Target, a DUF2935 domain-containing protein from the Terrabacteria group: MVNEVEEYLRVLKYLKNSQVPPTFHELHHHLVWLLDASGHAGAINDNLDQTEKRLKEVSDTYRRHFEDFYLKAVEMTGYLRTNLESFPALSRMNNDVSLEIRLFMGFLEELEELELSEQALGSFAPLMADHMYREECYYLTKVAQSARTELPECDPGKPRTQREE

Starting design, a 77-residue minibinder: MSKEELSEKLAKIAREIIYLMAIDLLAFSDIYPFSKEYIEKAAEALDIAEKILERNGEEVDPRIKEYIEKLRRRARR

A model of the two together, with the target as the first chain:
């Protein structure tokens, strides 16, 4: 949505001025990207055929989990305004979110494979899965940078070896 | 950090953003009505990122470049 593009423009403004973008607080990234992740899971659900009940249920479960994480992030923003000890609870949230996002990325890989082999019914395209995977990878990378933890093994800017779907 | 190292680091970030945005628009343009505001901001962002890659001496993928031009036309409507 517009929030994602505004985030990219904010980053690009630094690059335009020959500056490395600053590391932002991980809650900033959570507030930008969790709602986006929930939207991705919702879009998967909406674009799977009704006969794909298992895949639709899995995607709806991810949608709800990301919404719950988003609401938790909003609540934690209030803690930062009133309490400096929020960092340990934030580390736990970062880990919980990262695990759920990595599981979702595995689900996206499965969906892309099913769509490439034409084994899933619906209007969901492999390129949609690739886009979502890259955004989740970008999100994990930003959280890891902010929390100074191990970077994920994915690359949001990896060139496609199979173009156009 | 040398100027060359800085330019390469900035280009890497710009490349990530190009792929994130261009693939989004390619994947969803036929089934999702992006708002005029989104299209205008996306075109601006891609234009900036393209220029940063060019400053680094990096050639933008021709398919991505074509898509950026399509967005510019849509943003001008």
């Amino acid at each position: 949505m517009v929030n994602e593009v505004e985030e990219y423009l904010r980053v690009l403004k630094y690059l335009k001025n020959s500056q490395v973008p600053p590391t932002f607080h991980e809650l900033h990234h959570h507030l930008v990207w969790l709602l986006d992740a929930s939207g991705h899971a919702g879009a998967i659900n909406d674009n799977l055929d009704q006969t794909e009940k298992r895949l639709k249920e899995v995607s709806d479960t991810y949608r709800r989990h990301f919404e719950d994480f988003y609401l938790k992030a909003v609540e934690m923003t209030g803690y930062l305004r009133t309490n400096l000890e929020s960092f340990p609870a934030l580390s736990r949230m970062n880990n919980d979110v990262s695990l759920e996002i990595r599981l979702f990325m595995g689900f996206l890989e499965e969906l892309e494979e099913l769509e490439l082999s034409e084994q899933a019914l619906g209007s969901f395209a492999p390129l949609m899965a690739d886009h979502m995977y890259r955004e989740e990878c970008y999100y994990l990378t930003k959280v890891a940078q902010s929390a100074r933890t191990e970077l994920p093994e994915c690359d949001p800017g990896k060139p496609r070896t199979q173009r156009e779907e | 950090m040398s100027k060359e190292e800085l330019s390469e680091k900035l280009a890497k970030i710009a490349r990530e953003i190009i792929y994130l945005m261009a693939i989004d628009l390619l994947a969803f343009s036929d089934i999702y009505p992006f708002s005029k505001e989104y299209i205008e901001k996306a075109a601006e962002a891609l234009d900036i990122a393209e220029k940063i890659l060019e400053r680094n001496g990096e050639e933008v993928d021709p398919r991505i470049k074509e898509y950026i031009e399509k967005l510019r036309r849509r943003a001008r409507r």

The binder's first helix lies across target helices bearing Tyr8, Leu15, Leu127 and His131, and meets loops around target Val20 and Pro159. Its second helix covers target Leu9 and Leu12. All structures and binding changes described here come from computation, not experiment.

## Step 1: positions 10, 27 and 45

The predicted effect of p.Leu10Arg + p.Ala27Gly + p.Ala45Val is greatly reduced target engagement. Binder Arg10 hydrogen-bonds to the backbone of target Leu15 but gives up leucine's contact with Val20. Gly27 retreats from target Leu127 and Met128, while Val45 reaches beyond target Leu9 to Tyr8 and Leu12. Lost nonpolar contact may outweigh the gains, and the parent sequence stays.

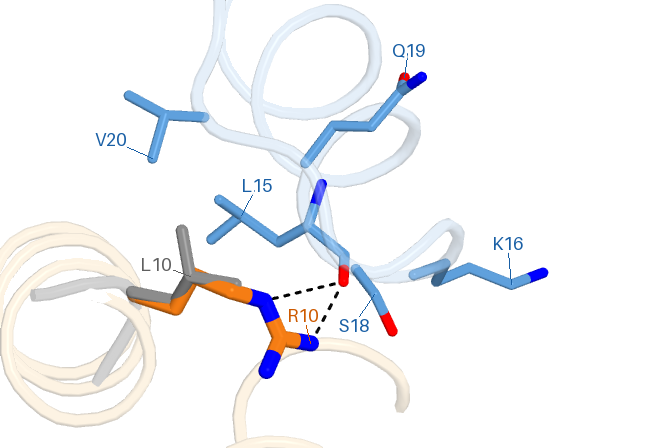
Binder p.Leu10Arg beside target Leu15, Ser18 and Val20, with the old side chain gray, the new one orange and target residues blue. Only one of the repeated predictions is pictured each time, with dashes for its possible hydrogen bonds; the text counts only contacts that most of the models share.

## Step 2: positions 19 and 23

The computed verdict on p.Tyr19Asp + p.Ile23Ala is essentially unchanged binding. Binder Asp19 trades tyrosine's packing on target Gly157 and Pro159 for a main-chain hydrogen bond to Arg134. Ala23 still touches target His131 but no longer Arg134. Neither large side chain appears essential, though neither substitution is kept.

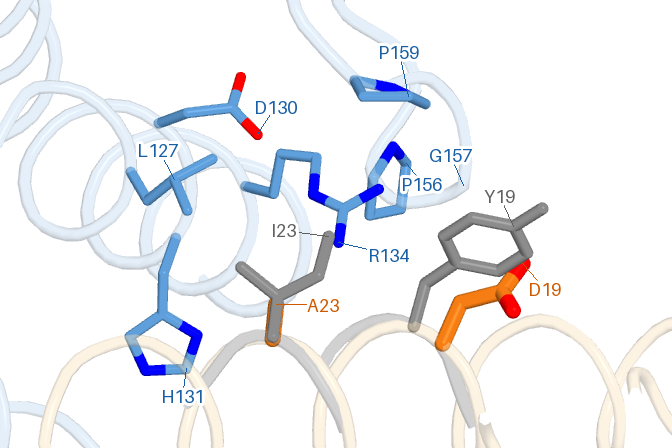
Binder p.Tyr19Asp + p.Ile23Ala near target His131, Arg134 and Pro159.

## Step 3: positions 6 and 24

Modelled together, p.Leu6Ser + p.Asp24Asn hurt binding. Binder Leu6 only grazes target Ser18 and Val20, and serine makes no lasting contact. Asn24 preserves aspartate's hydrogen bond and packing with target His131. These small differences do not explain the loss, and the pair is dropped.

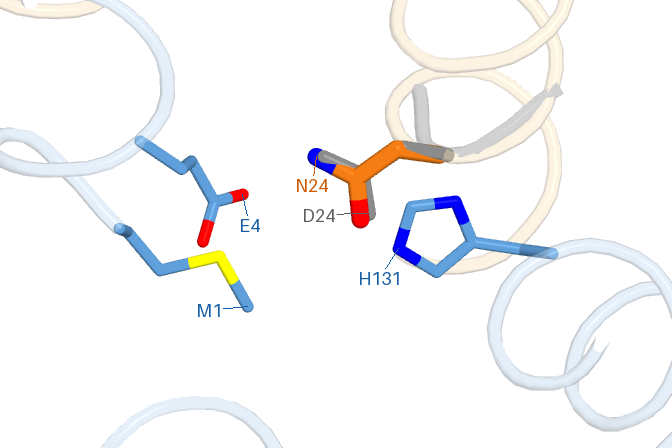
Binder p.Asp24Asn near target Glu4 and His131.

## Step 4: positions 9, 27 and 44

For p.Lys9Val + p.Ala27Ile + p.Glu44Asp, the calculation gives weaker binding. Binder Val9 and Asp44 scarcely reach target Val20 and Leu9, respectively, where their longer predecessors rest. Ile27 meets the same target Leu127 and Met128 as alanine. The hydrocarbon stems of long charged residues may supply useful packing, and the parent sequence retains them.

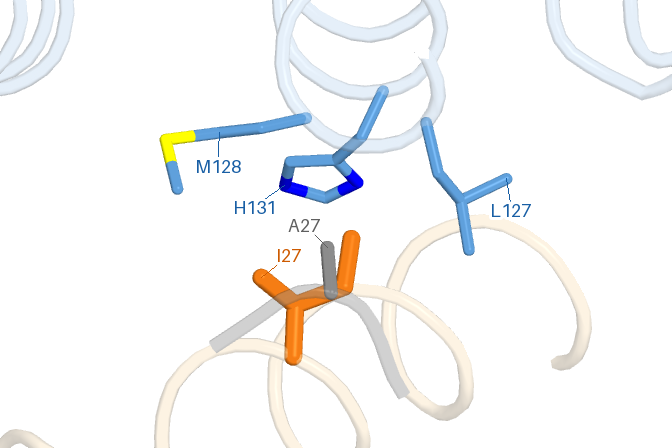
Binder p.Ala27Ile beside target Leu127 and Met128.

## Step 5: positions 23 and 51

The predicted effect of p.Ile23Thr + p.Lys51Glu is improved engagement. Binder Thr23 exchanges contact with target Arg134 for Leu127 and adds a hydrogen bond to His131. Threonine is branched like isoleucine, but its hydroxyl suits a polar neighbour. Glu51 brushes target Lys16, replacing a like charge that has no steady contact. Either could help, and both enter the parent sequence.

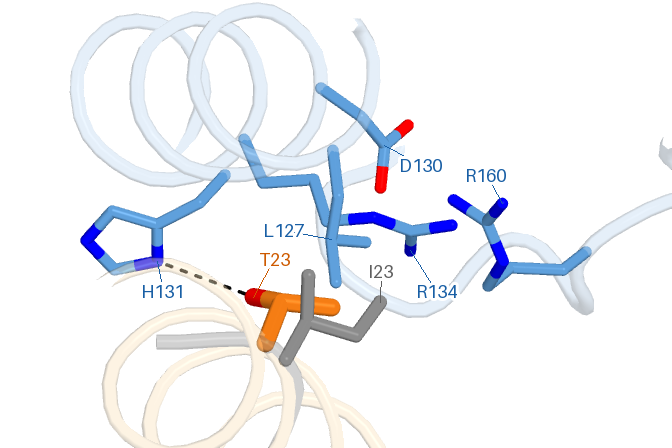
Binder p.Ile23Thr among target Leu127, His131 and Arg134.

## Step 6: positions 13, 32 and 37

The computed verdict on p.Ile13Lys + p.Tyr32Phe + p.Glu37Leu is sharply reduced binding. Binder Lys13 still lies against target Leu15 and Pro21, but brings positive charge into this nonpolar patch and near target Lys142, a plausible penalty. Phe32 settles on target Met1, and Leu37 removes a like-charge pairing with target Glu6. The set is discarded.

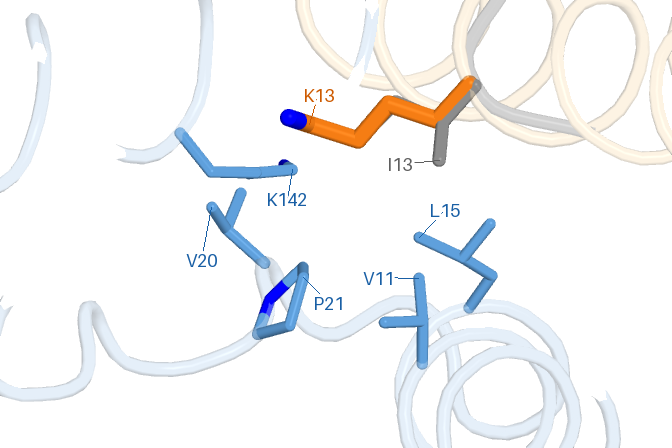
Binder p.Ile13Lys near target Leu15, Pro21 and Lys142.

## Step 7: positions 10 and 13

In the model, p.Leu10Arg + p.Ile13Thr hurt binding. Both new binder residues touch target Leu15, but position 10 loses target Ser18 and Val20, and position 13 loses Pro21. A salt bridge appears between binder Glu44 and target Lys13, yet apparently cannot repay the loss of hydrophobic cover. The parent sequence stands.

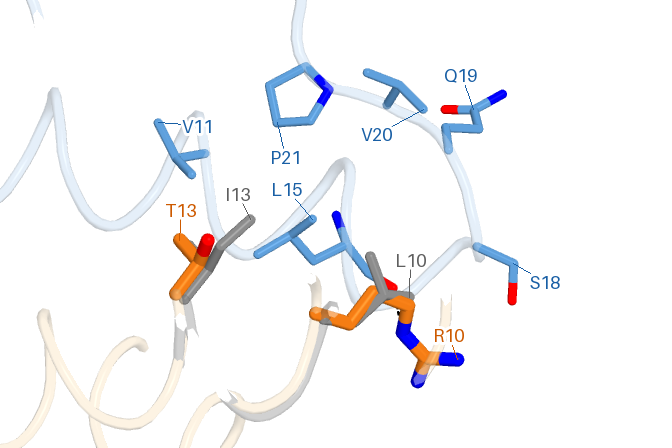
Binder p.Leu10Arg + p.Ile13Thr facing target Leu15, Val20 and Pro21.

## Step 8: positions 10, 41 and 52

Computation gives p.Leu10Tyr + p.Lys41Ser + p.Ile52Val weaker binding. Binder Tyr10 adds target Gln19 to leucine's contacts, and Val52 remains on target Leu15. Ser41, however, forfeits lysine's salt bridge to target Glu6 and most of its packing on Val5 and Leu9. That is a likely cost, though not an isolated one, and none is retained.

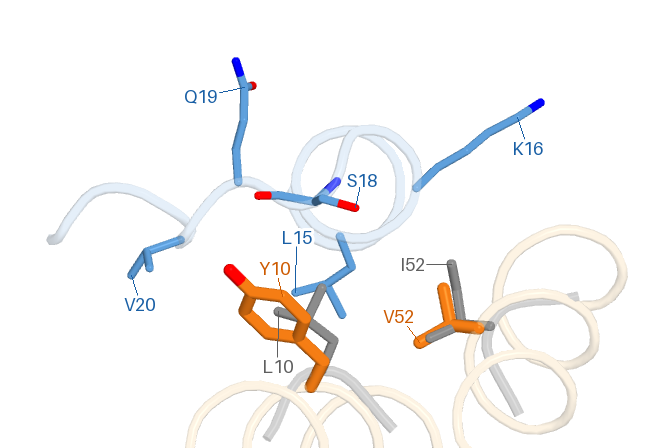
Binder p.Leu10Tyr + p.Ile52Val near target Leu15, Gln19 and Val20.

## Step 9: positions 18 and 24

With p.Ile18Ala + p.Asp24Lys, predicted engagement is comparable to that of the parent sequence. Binder Lys24 forms salt bridges with target Glu4, Asp36 and Glu135 while staying on His131. Position 18 has no stable target contact with either residue. Alanine might offset the favorable charges by weakening the binder's own packing, but the contacts cannot show this. The pair is not adopted.

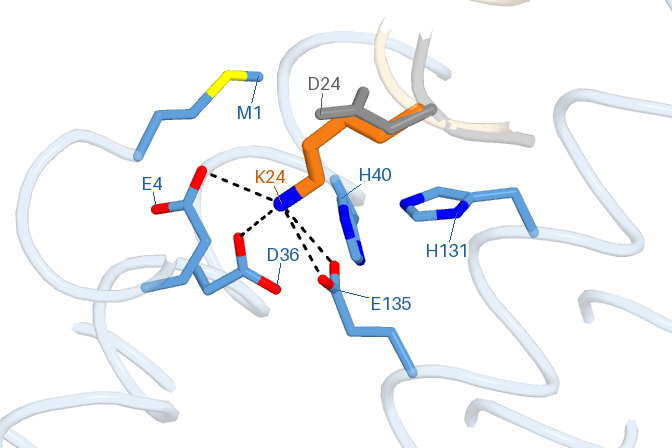
Binder p.Asp24Lys among target Glu4, Asp36, His131 and Glu135.

## Step 10: positions 19, 23 and 24

The computed verdict on p.Tyr19Asn + p.Thr23Leu + p.Asp24Tyr is little change in binding. Binder Asn19 gives up target Pro159 but hydrogen-bonds to Arg134 and Gly157. Leu23 leaves target Leu127 and His131 for Pro159, while Tyr24 covers target Met128 and His131. Gains and losses seem to balance, and the parent sequence is unchanged.

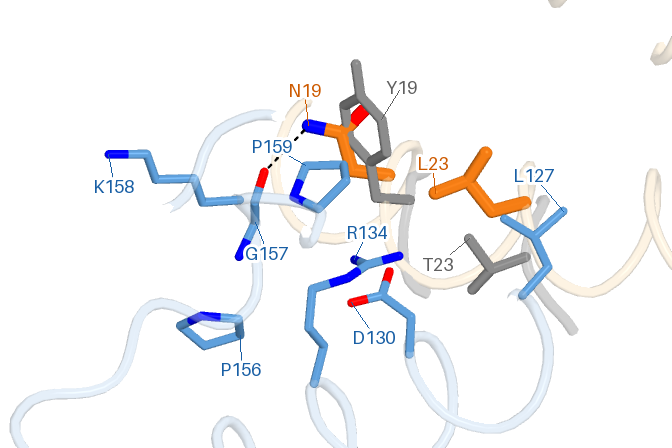
Binder p.Tyr19Asn + p.Thr23Leu near target Arg134, Gly157 and Pro159.

## Step 11: positions 20 and 51

On evaluation, p.Leu20Gln + p.Glu51Ser are predicted to hurt binding. Binder Gln20 hydrogen-bonds to the target backbone at Arg134, Glu135 and Pro156, but loses leucine's packing against Tyr8 and Tyr138. Ser51 gives up a slight contact with target Lys16. This aromatic-lined pocket probably prefers a hydrophobic occupant, and both substitutions are dropped.

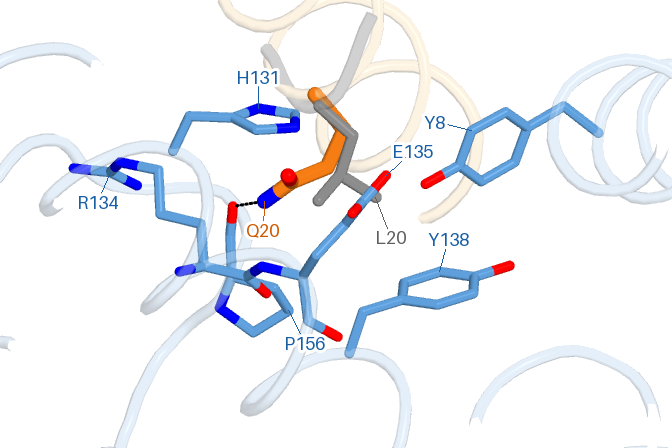
Binder p.Leu20Gln among target Tyr8, Arg134, Glu135 and Tyr138.

## Step 12: positions 13 and 26

The calculation for p.Ile13Trp + p.Leu26Ile yields weaker binding. Binder Trp13 adds target Val20 to its contacts with Leu15 and Pro21, but binder Lys9 and Leu10 lose their hold on that valine. Ile26 sits more firmly on target Leu127. The large ring may simply displace its neighbours, and the parent sequence stays.

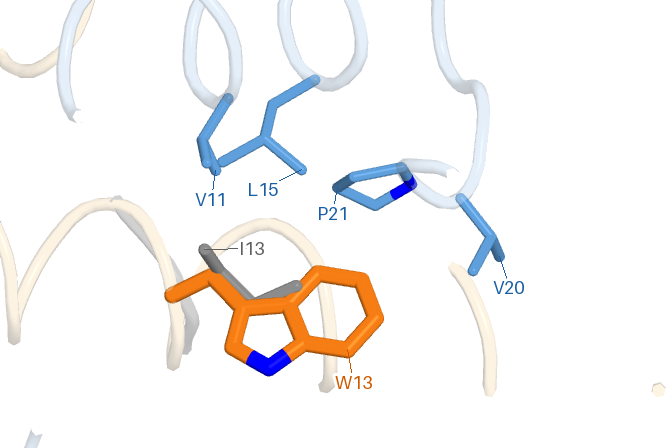
Binder p.Ile13Trp against target Leu15, Val20 and Pro21.

## Step 13: positions 27, 31 and 55

After p.Ala27Gly + p.Ile31Val + p.Arg55Asp, modelled engagement is about the same. Binder Gly27 only skims target Leu127 and Met128, Val31 keeps Met128, and Asp55 loses arginine's packing and hydrogen bond at target Lys16. These contacts appear dispensable, which also makes glycine a less likely cause of the loss in step 1. Nothing is carried forward.

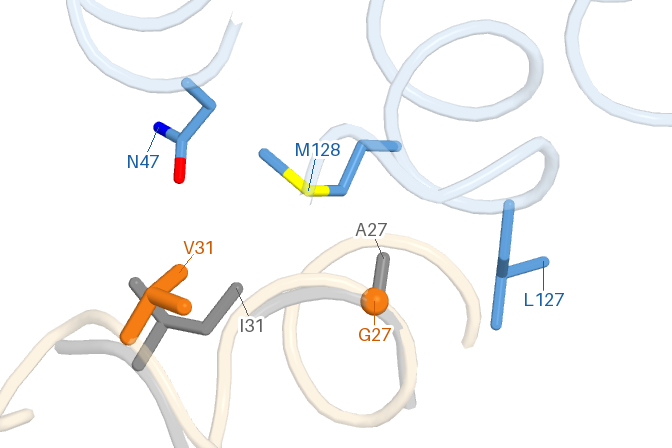
Binder p.Ala27Gly + p.Ile31Val beside target Leu127 and Met128.

## Step 14: positions 24, 45 and 60

The computed verdict on p.Asp24Lys + p.Ala45Val + p.Val60Leu is improved binding. Binder Lys24 again pairs with target Glu4, Asp36 and Glu135, and Val45 extends alanine's contact with target Leu9 to Tyr8 and Leu12. Position 60 remains off the interface. Charge complementarity and fuller packing plausibly contribute, although neither secures a gain in its earlier combination. All three join the parent sequence.

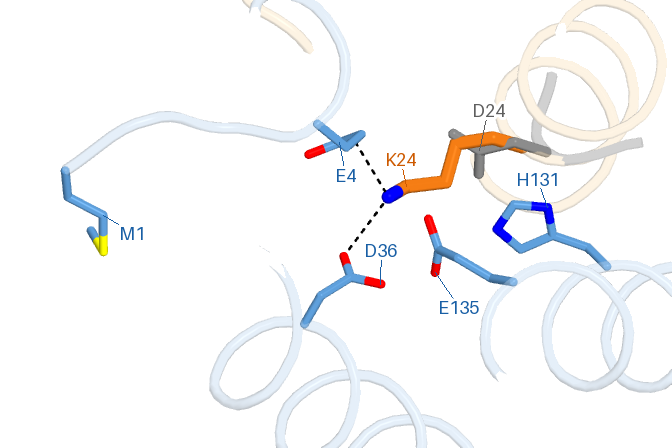
Binder p.Asp24Lys facing target Glu4, Asp36 and Glu135.

## Step 15: positions 24 and 45

Evaluated in the model, p.Lys24Asp + p.Val45Ala hurt binding. Binder Asp24 replaces the salt bridges with like charge near target Glu4 and Glu135, and Ala45 touches only target Leu9. Because Leu60 remains, the previous gain appears to require Lys24, Val45 or both. The parent sequence keeps them.

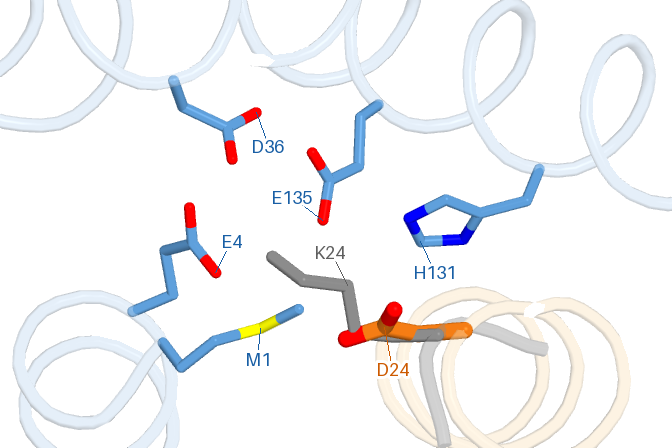
Binder p.Lys24Asp near target Glu4, His131 and Glu135.

## Step 16: positions 19, 44 and 45

Weaker binding is computed for p.Tyr19Ile + p.Glu44Trp + p.Val45Ala. Binder Ile19 loses target Pro159 and a hydrogen bond to the Arg160 backbone. Trp44, despite its size, meets only target Leu9, as glutamate does, and Ala45 releases target Tyr8 and Leu12. The result fits a role for Val45 without isolating it, and the set is dropped.

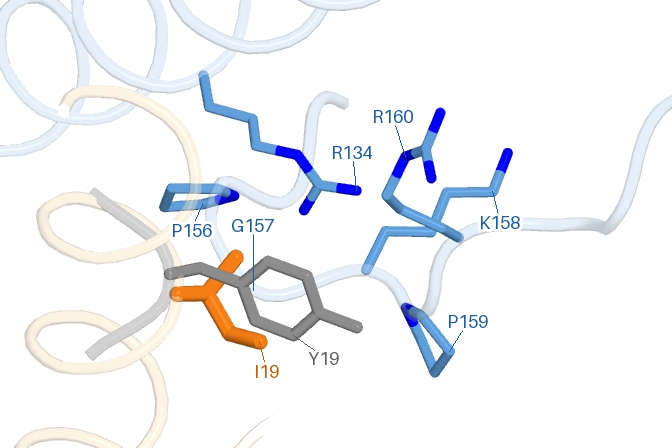
Binder p.Tyr19Ile beside target Arg134, Pro159 and Arg160.

## Step 17: positions 15, 20 and 49

The predicted effect of p.Arg15Phe + p.Leu20Ile + p.Ala49Glu is much reduced engagement. Binder Phe15 cannot make arginine's hydrogen bond to the backbone of target Gly157. Ile20 keeps leucine's contacts and adds target Pro156, while Glu49 presses a charge against nonpolar target Leu12. Binder Lys24 also loses its salt bridges to target Asp36 and Glu135, suggesting a shifted fit. The parent sequence stands.

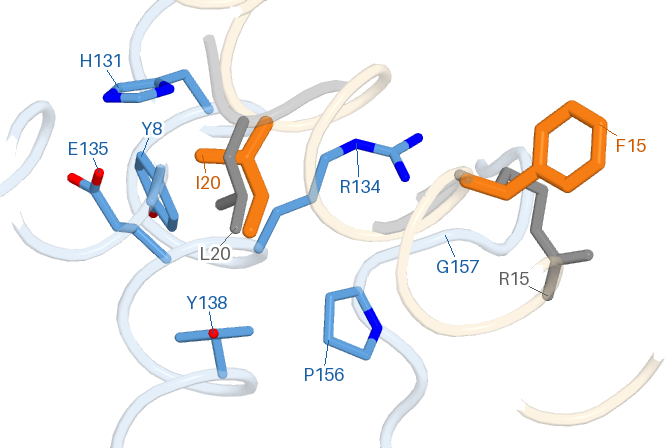
Binder p.Arg15Phe + p.Leu20Ile near target Tyr8, Tyr138 and Gly157.

## Step 18: positions 23 and 45

The computed verdict on p.Thr23Ser + p.Val45Met is reduced binding. Binder Ser23 hydrogen-bonds to target His131 and Arg134 but loses Leu127. Met45 touches target Tyr8, Leu9 and Leu12, just as valine does. Binder Tyr19 loosens from target Arg134 and Arg160, so the longer methionine may disturb the fit, though the cause is uncertain. Neither is kept.

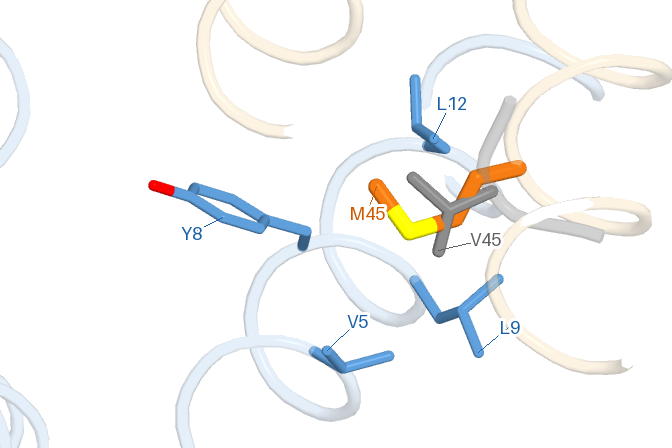
Binder p.Val45Met against target Tyr8, Leu9 and Leu12.

## The resulting design

The best design by prediction comes from step 14 and carries p.Ile23Thr + p.Asp24Lys + p.Ala45Val + p.Lys51Glu + p.Val60Leu: MSKEELSEKLAKIAREIIYLMATKLLAFSDIYPFSKEYIEKAAEVLDIAEEILERNGEELDPRIKEYIEKLRRRARR

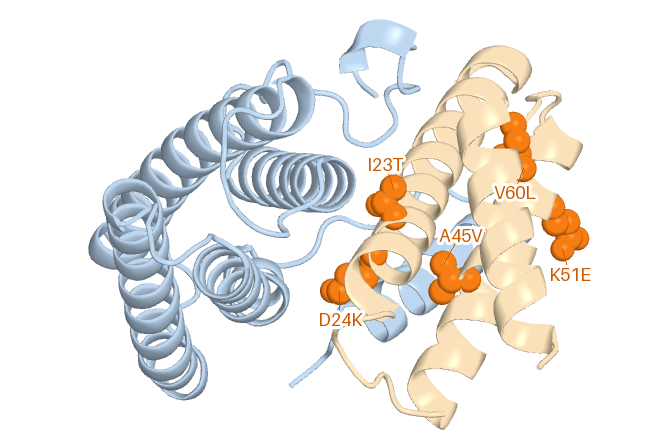
The final complex, with the target pale blue, the binder pale orange and side chains that differ from the start as orange spheres.

The predictions favor medium-sized aliphatic side chains on the target's nonpolar surfaces: binder Leu10 and Ile13 beside target Leu15 to Pro21, Leu20 between target Tyr8 and Tyr138, and Val45 over target Tyr8, Leu9 and Leu12. Binder Ile17 also rests on target Tyr8 and Leu12, but is never varied.

Around this core, they favor matched polar groups: binder Lys24 in the acidic cluster of target Glu4, Asp36 and Glu135, Lys41 beside target Glu6, and Thr23 at target His131. Positions 19, 23, 27, 31 and 55 tolerate some replacement.

Since substitutions always come in groups, individual preferences remain inferences. The predictions argue against charged or polar residues at binder positions 10, 13, 20 and 49, against shortening the long side chains at 9, 41 and 44, and against extra bulk where a smaller hydrophobic residue already fits.